# Mutating a nanobody against a Bacteroidales CRISPR-associated protein

Target, a CRISPR-associated protein from Bacteroidales: MPDNHMFINLSNHPSSKWTESQIKAAEQYGEIVDMQFPNVDPAGDTTYIDDLANEYAQKVNYITNGTPSVVHIMGEMTLTFAIIIKLQKMNFNCVCSTTERIVEDLDNGEKKVLFNFVKFRNYAKM

Starting nanobody, numbered sequentially along the chain: QVQLVETGGGLVQPGGSLRLSCTASGFDISKEVLTWYRQAPGKQRELVAVIASKGGRTNYTDSVRGRFTISRDNTKNMVYLQMNSLKPEDTAVYYCNVDPANSWGQGTQVTVSS

The two are predicted to dock like this:
Amino acid sequence: MPDNHMFINLSNHPSSKWTESQIKAAEQYGEIVDMQFPNVDPAGDTTYIDDLANEYAQKVNYITNGTPSVVHIMGEMTLTFAIIIKLQKMNFNCVCSTTERIVEDLDNGEKKVLFNFVKFRNYAKM
Amino acid sequence: QVQLVETGGGLVQPGGSLRLSCTASGFDISKEVLTWYRQAPGKQRELVAVIASKGGRTNYTDSVRGRFTISRDNTKNMVYLQMNSLKPEDTAVYYCNVDPANSWGQGTQVTVSS
């Protein structure tokens, strides 16, 4: 784990619910800090989204305070995209989680579908 | 359901001190980045202080650095803002928040007047 590096988890899947493999993968980037992704008002317009994105980018910038950091972000698409644009202008690397679909047969003849963490993937740079 | 309630505001003279409290219910603050904001009349809401989920990392806006201290008590599910050396420009309604997209509480009024 790199000293004085941070991994900001800006999502609604807190790291306390991650598998050990996902925790270990995140810790290769730095100390995990959970940050709640908001419930986005579906009636909000583009100005509403831009204002929220500014607030979240500022929140990330303040908590990291110049510490080398990676930002894991997943949530409502329009806010996620707006936050990524602002964070990348501040030279943050942004990633998302990837998963694979696994089907397990149950004793009752039904199938259980699971999504297992595979890796963190970089968002495209703007 | 998530709820944050701010208390501890009041009227103080310049140079005075106040301690604001934020009581959280409906979620566990130990896993959250928590923020104090303030909004003065006729101005936009601004970030004042932030505290990480653990490890004690904090930061402050420049105008309050060295005078304000954010802290948390995870066992009581509470967040605090200790405000020392208060100035008239600190006059505002203060809010604690974890999710600025959701409704804000009523906040607590801090008034610094000679």

All structures and outcomes here are predictions from modeled interfaces, not measurements.

## Round 1

Mutating aspartate 99 to tyrosine, in the binder's CDR3 loop, is predicted to be harmful. Asp99 rests against target Pro38 and hydrogen-bonds to target Tyr56, whereas the mutant cannot be placed reliably on the target. A large neutral ring probably fits poorly where a short carboxylate sits. The starting sequence remains the working design.

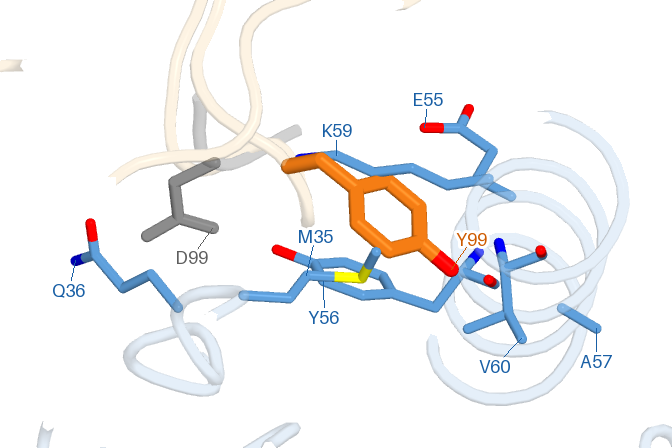
Aspartate 99 to tyrosine, with the old side chain in gray, the new one in orange and target residues, including Met35, Gln36, Tyr56 and Lys59, in blue. These views use one predicted model apiece and draw its polar contacts as dashes; some don't hold up in repeat predictions, and the text doesn't count them.

## Round 2

Asparagine 59 to valine in CDR2 is combined with valine 98 to phenylalanine and proline 100 to glycine in CDR3. The variant ranks lower and is dropped. In the working design, Asn59 hydrogen-bonds to the backbone of target Tyr62, the Val98 backbone bonds to target Lys59, and Pro100 lies against target Glu55 and Tyr56. The variant's position is uncertain. Losing an amide, adding bulk or loosening the loop could each be responsible.

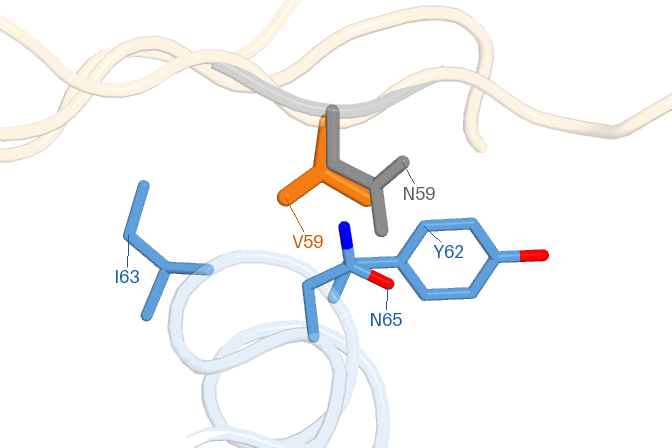
Asparagine 59 to valine, beside target Tyr62, Ile63 and Asn65.

## Round 3

Changing arginine 57 to lysine in CDR2 lowers the ranking, so arginine stays. Arg57 touches target Met6, forms a salt bridge with target Glu31 and hydrogen-bonds to target Thr67. Lysine keeps the charge but yields no dependable pose, suggesting that arginine's reach and broad, hydrogen-bonding guanidinium group also matter.

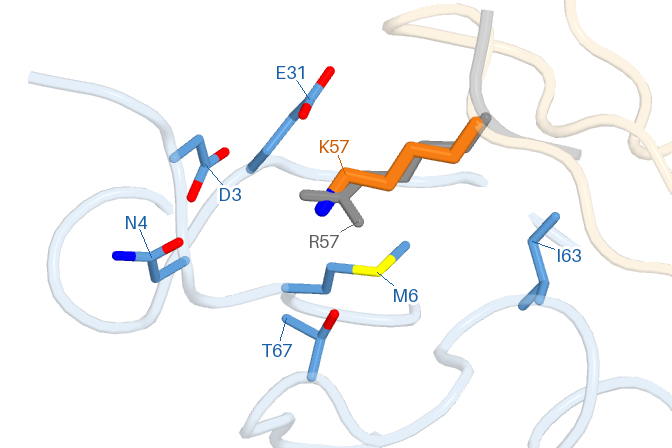
Arginine 57 to lysine, near target Met6, Glu31 and Thr67.

## Round 4

The CDR3 mutation alanine 101 to isoleucine is predicted to be harmful and is not kept. The methyl group of Ala101 nestles against target Pro38 and Leu52. With isoleucine, no convincing complex emerges, perhaps because a branched side chain needs more room than this hydrophobic spot offers.

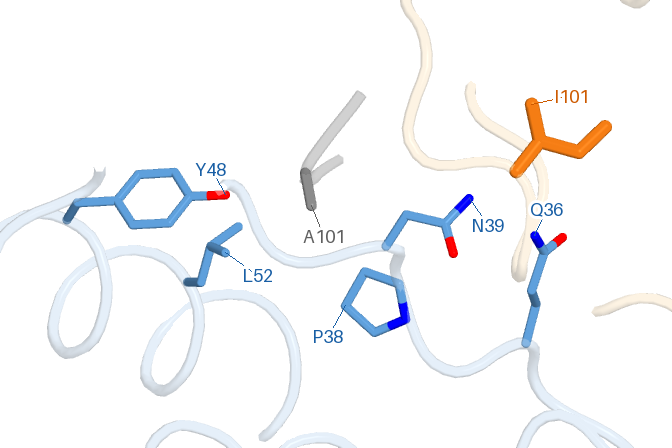
Alanine 101 to isoleucine, near target Pro38, Tyr48 and Leu52.

## Round 5

With valine 50 to aspartate in CDR2, the binder ranks lower, and valine is retained. Val50 sits against Tyr62 and Ile63 on a target helix, while the mutant has no well-defined placement. Burying a carboxylate against these largely nonpolar side chains would strip away its water with little compensation, a likely reason for the decline.

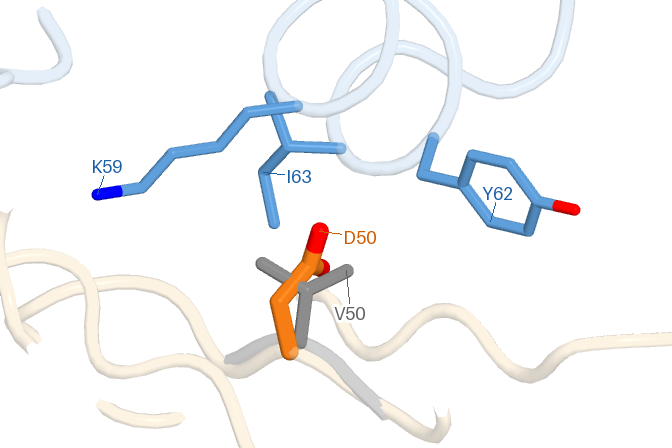
Valine 50 to aspartate, with target Lys59, Tyr62 and Ile63.

## Round 6

Mutating isoleucine 29 to phenylalanine in CDR1 is predicted to be helpful, and Phe29 enters the working design. Neither residue makes a lasting contact with the target. Nearby, however, binder Glu32 now lies against target Gln36 and hydrogen-bonds to its backbone. The aromatic ring may act indirectly, by changing how CDR1 is held.

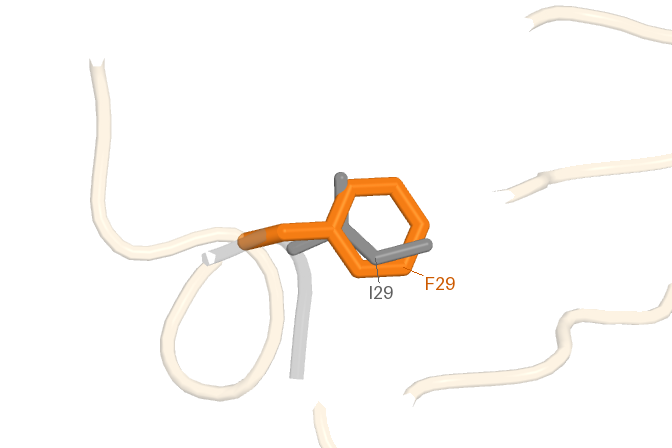
Isoleucine 29 to phenylalanine, with no target residue close enough to draw.

## Round 7

Changing alanine 52 to aspartate in CDR2 raises the ranking, and the mutation is carried forward. Like alanine, Asp52 touches target Ile63, but it also puts a negative charge near target Glu31. That pairing would ordinarily be repulsive, so the contacts do not explain the gain.

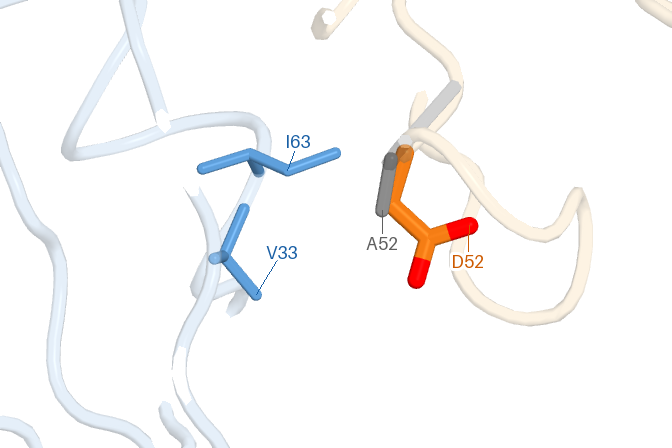
Alanine 52 to aspartate, beside target Val33 and Ile63.

## Round 8

Glutamate 32 to tyrosine in CDR1 accompanies valine 50 to glycine and arginine 57 to lysine in CDR2. This combination ranks far lower and is discarded. Beforehand, Glu32 bonds to the backbone of target Gln36, Val50 covers target Tyr62 and Ile63, and Arg57 reaches target Met6, Glu31 and Thr67. Afterward, the binder has no reliable placement. Lys57 is already unfavorable alone in round 3, and glycine removes a hydrophobic side chain, but each mutation's share is unknown.

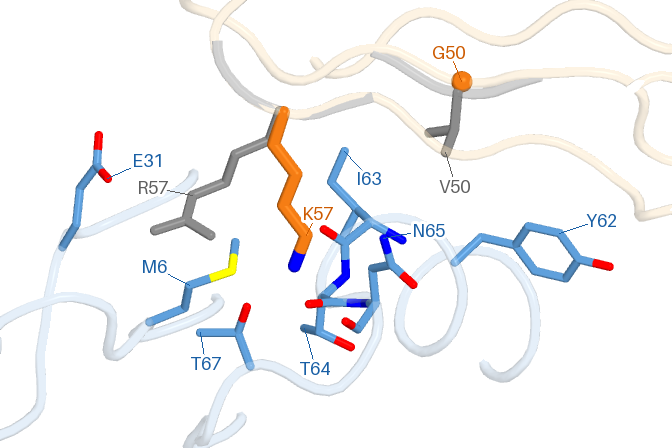
Arginine 57 to lysine and valine 50 to glycine, with target Met6, Glu31, Tyr62, Ile63 and Thr67.

## Round 9

Asparagine 59 to tyrosine in CDR2, with valine 98 to glutamine and proline 100 to tyrosine in CDR3, is predicted to be very harmful. None is kept. Asn59 and Val98 supply hydrogen bonds to target Tyr62 and Lys59, respectively, and Pro100 meets target Tyr56. No trustworthy pose replaces this arrangement. The added rings may crowd the target helix, or CDR3 may lose its shape without proline.

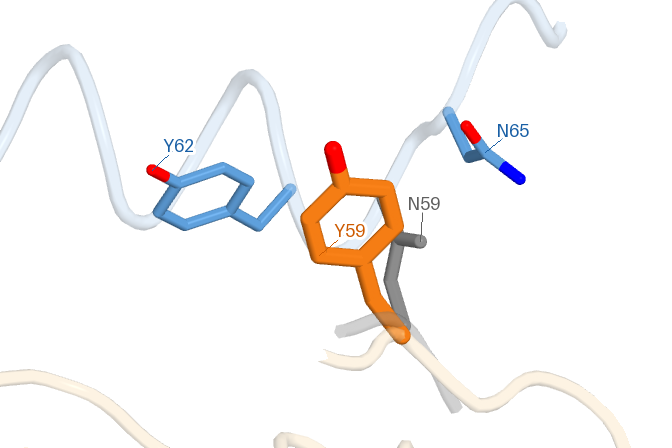
Asparagine 59 to tyrosine, beside target Tyr62 and Asn65.

## Round 10

The CDR3 mutation alanine 101 to proline ranks far lower, leaving the working design unchanged. Whereas Ala101 fits against target Pro38 and Leu52, Pro101 only grazes target Gln36, and the binder shifts. Its Asp99 gains contacts with target Met35, Gln36 and Lys59, but its Glu32 loses the bond to Gln36 and its Val33 leaves Met35 and Lys59. Proline's restricted backbone may redirect CDR3 at the expense of CDR1.

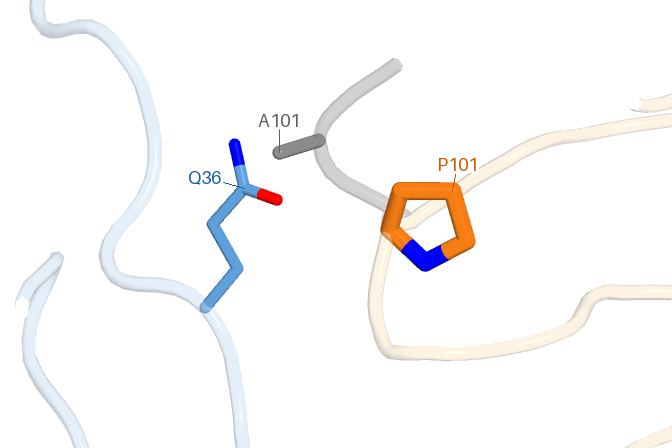
Alanine 101 to proline, near target Gln36.

## Round 11

Mutating glycine 55 to proline in CDR2 is predicted to be strongly harmful, so glycine stays. Gly55 has no persistent target contact, yet the mutant cannot be positioned with confidence. Glycine allows backbone angles that proline forbids, and the loop may need them to present binder Arg57 and Asn59.

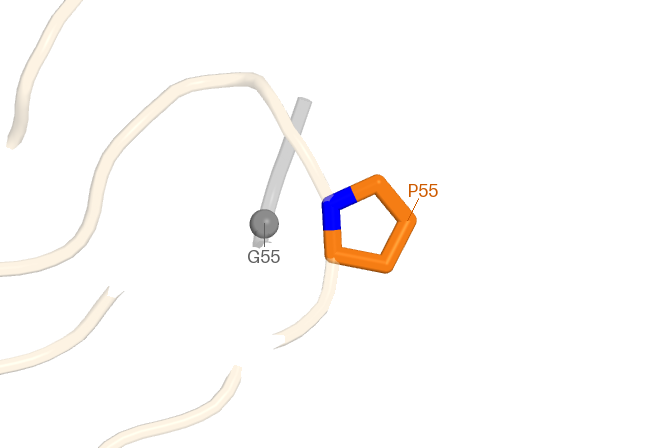
Glycine 55 to proline, with no target residue within drawing range.

## Round 12

With leucine 34 to alanine in CDR1, the design ranks lower, and the mutation is set aside. Neither side chain engages the target consistently, so the contacts offer no explanation. The smaller residue might support the loop less well from within the nanobody.

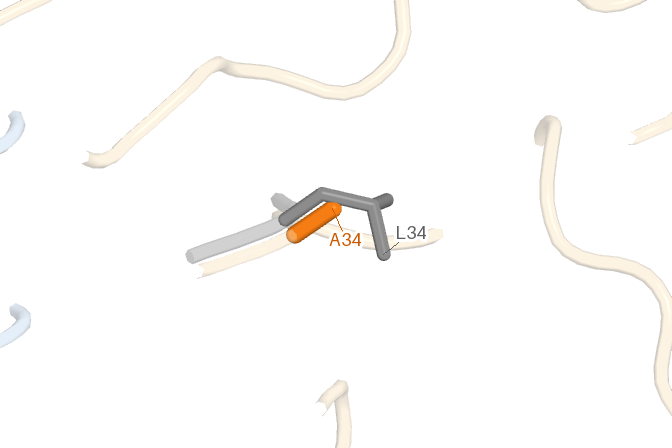
Leucine 34 to alanine, with no target residue near enough to show.

## Round 13

Changing aspartate 52 to asparagine in CDR2 is predicted to be harmful, and Asp52 remains. Asparagine preserves the contact with target Ile63 and removes the like-charge pairing with target Glu31, which would normally help. Aspartate thus outranks both alanine and its own neutral counterpart. Its charge may be useful, perhaps within CDR2, although the target contacts do not show how.

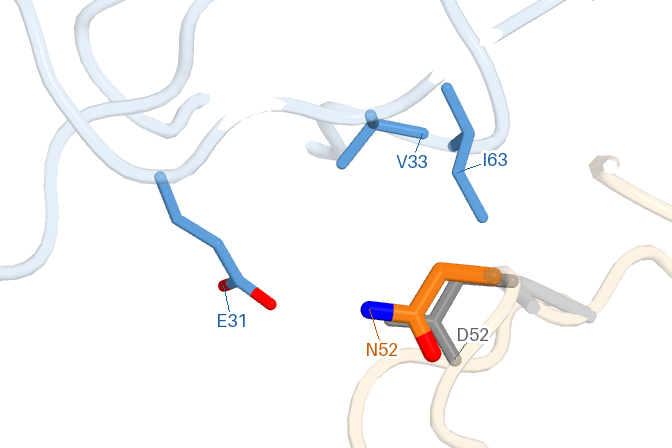
Aspartate 52 to asparagine, with target Glu31, Val33 and Ile63.

## Round 14

CDR1 receives glutamate 32 to serine, valine 33 to leucine and leucine 34 to alanine together. The variant ranks higher and becomes the working design. Ser32 gives up the bond to the backbone of target Gln36. Binder Val33 touches target Met35, Lys59 and Ile63, of which Leu33 keeps only Ile63, and position 34 still makes no stable contact.

The binder also shifts, engaging more of its framework: Tyr37 meets target Glu55, Gln44 hydrogen-bonds to target Asp51, and Leu47 trades target Gln58 for Lys59. Meanwhile, Asp52 leaves target Ile63, and the Val98 backbone loses its bond to target Lys59. The new fit along the helix plausibly outweighs these losses. No single mutation can be credited, and Ala34 alone ranks lower in round 12.

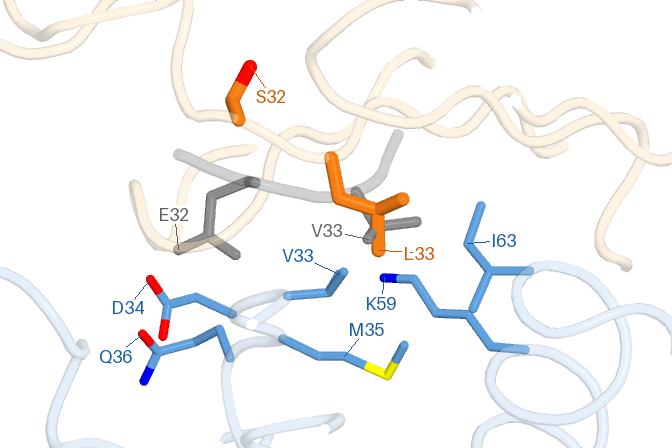
Valine 33 to leucine and glutamate 32 to serine, near target Met35, Gln36, Lys59 and Ile63.

## Round 15

Phenylalanine 29 to isoleucine in CDR1, arginine 57 to tyrosine in CDR2 and proline 100 to alanine in CDR3 are together predicted to be very harmful. All are rejected. In the working design, Arg57 contacts target Met6 and Thr67, and Pro100 now rests on target Pro14 and Asp34. The variant lacks a credible pose. Disturbing either patch could contribute, as could undoing the indirect benefit of Phe29.

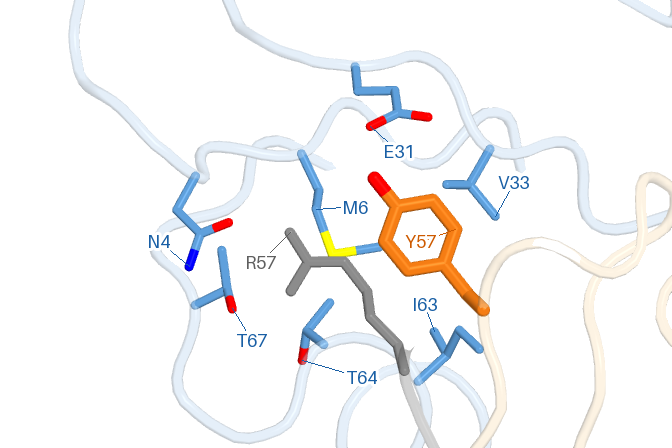
Arginine 57 to tyrosine, near target Met6, Glu31 and Thr67.

## Round 16

Mutating proline 100 to threonine in CDR3 lowers the ranking, so proline is retained. Thr100 lies against target Pro38 instead of Pro14 and Asp34, and the binder moves. Asp52 regains target Ile63, but Gln44 loses its bond to target Asp51, and Asp99 loses its contacts with target Met35 and Gln36. Proline's rigid ring probably helps hold CDR3 in a shape that supports those interactions.

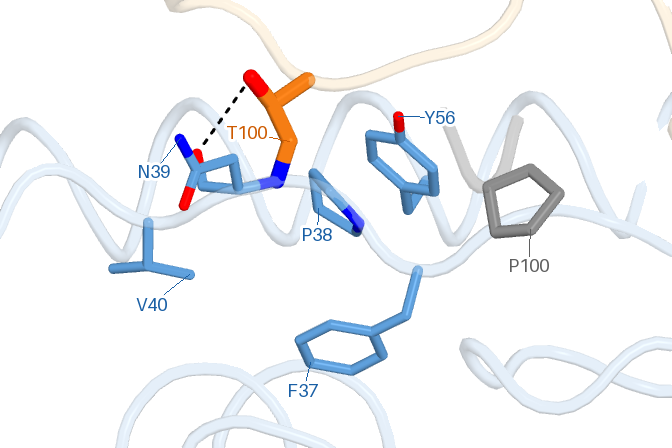
Proline 100 to threonine, with target Phe37, Pro38 and Tyr56.

## Round 17

Aspartate 99 to tyrosine, now tried in the altered working design, ranks far lower and is not adopted. Here in CDR3, Asp99 touches target Met35, hydrogen-bonds to the backbone of target Gln36 and forms a salt bridge with target Lys59. As in round 1, tyrosine leaves the complex poorly defined. It cannot supply the salt bridge, and both results suggest a preference for a compact, acidic side chain.

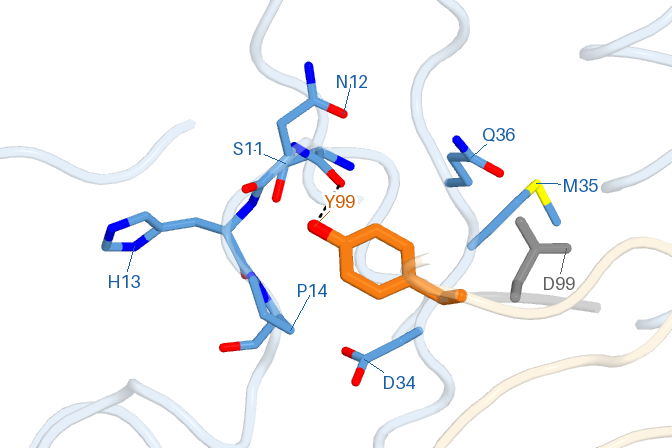
Aspartate 99 to tyrosine, near target Pro14, Asp34, Met35 and Gln36.

## The resulting design

The best design overall comes from round 14 and ranks far higher than the start. It carries Phe29, Ser32, Leu33, Ala34 and Asp52, and its interface is predicted with confidence.

Final sequence: QVQLVETGGGLVQPGGSLRLSCTASGFDFSKSLATWYRQAPGKQRELVAVIDSKGGRTNYTDSVRGRFTISRDNTKNMVYLQMNSLKPEDTAVYYCNVDPANSWGQGTQVTVSS

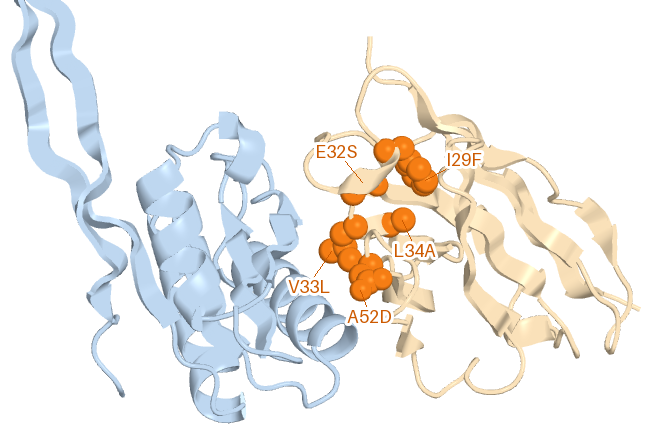
The whole final complex, with the target in pale blue, the binder in pale orange and side chains that differ from the start as orange spheres.

## What the predictions favor

The predictions favor a binder that covers target Tyr62 and Ile63 with medium-sized hydrophobic side chains, here Leu33, Leu47 and Val50, joined by Thr61. Polar partners line the same target helix: binder Gln44 bonds to Asp51, binder Tyr37 and Arg45 pair with Glu55, and binder Asn97 bonds to Lys59. At the helix end, binder Asn59 hydrogen-bonds to target Asn65 and the Tyr62 backbone. Of these positions, only 50 is tested alone.

On either side, the models prefer arginine at binder position 57, reaching target Met6 and Thr67, and a short acid at 99, linking target Lys59 and the Gln36 backbone. A rigid proline at 100 suits target Pro14 and Asp34. Binder Phe29 and Asp52 are also favored, apparently for indirect reasons.

The predictions argue against a negative charge at binder position 50, lysine at 57, an aromatic ring at 99 and threonine at 100. They also favor keeping Gly55 and Ala101 small, avoiding proline at either position and a bulky, branched side chain at 101.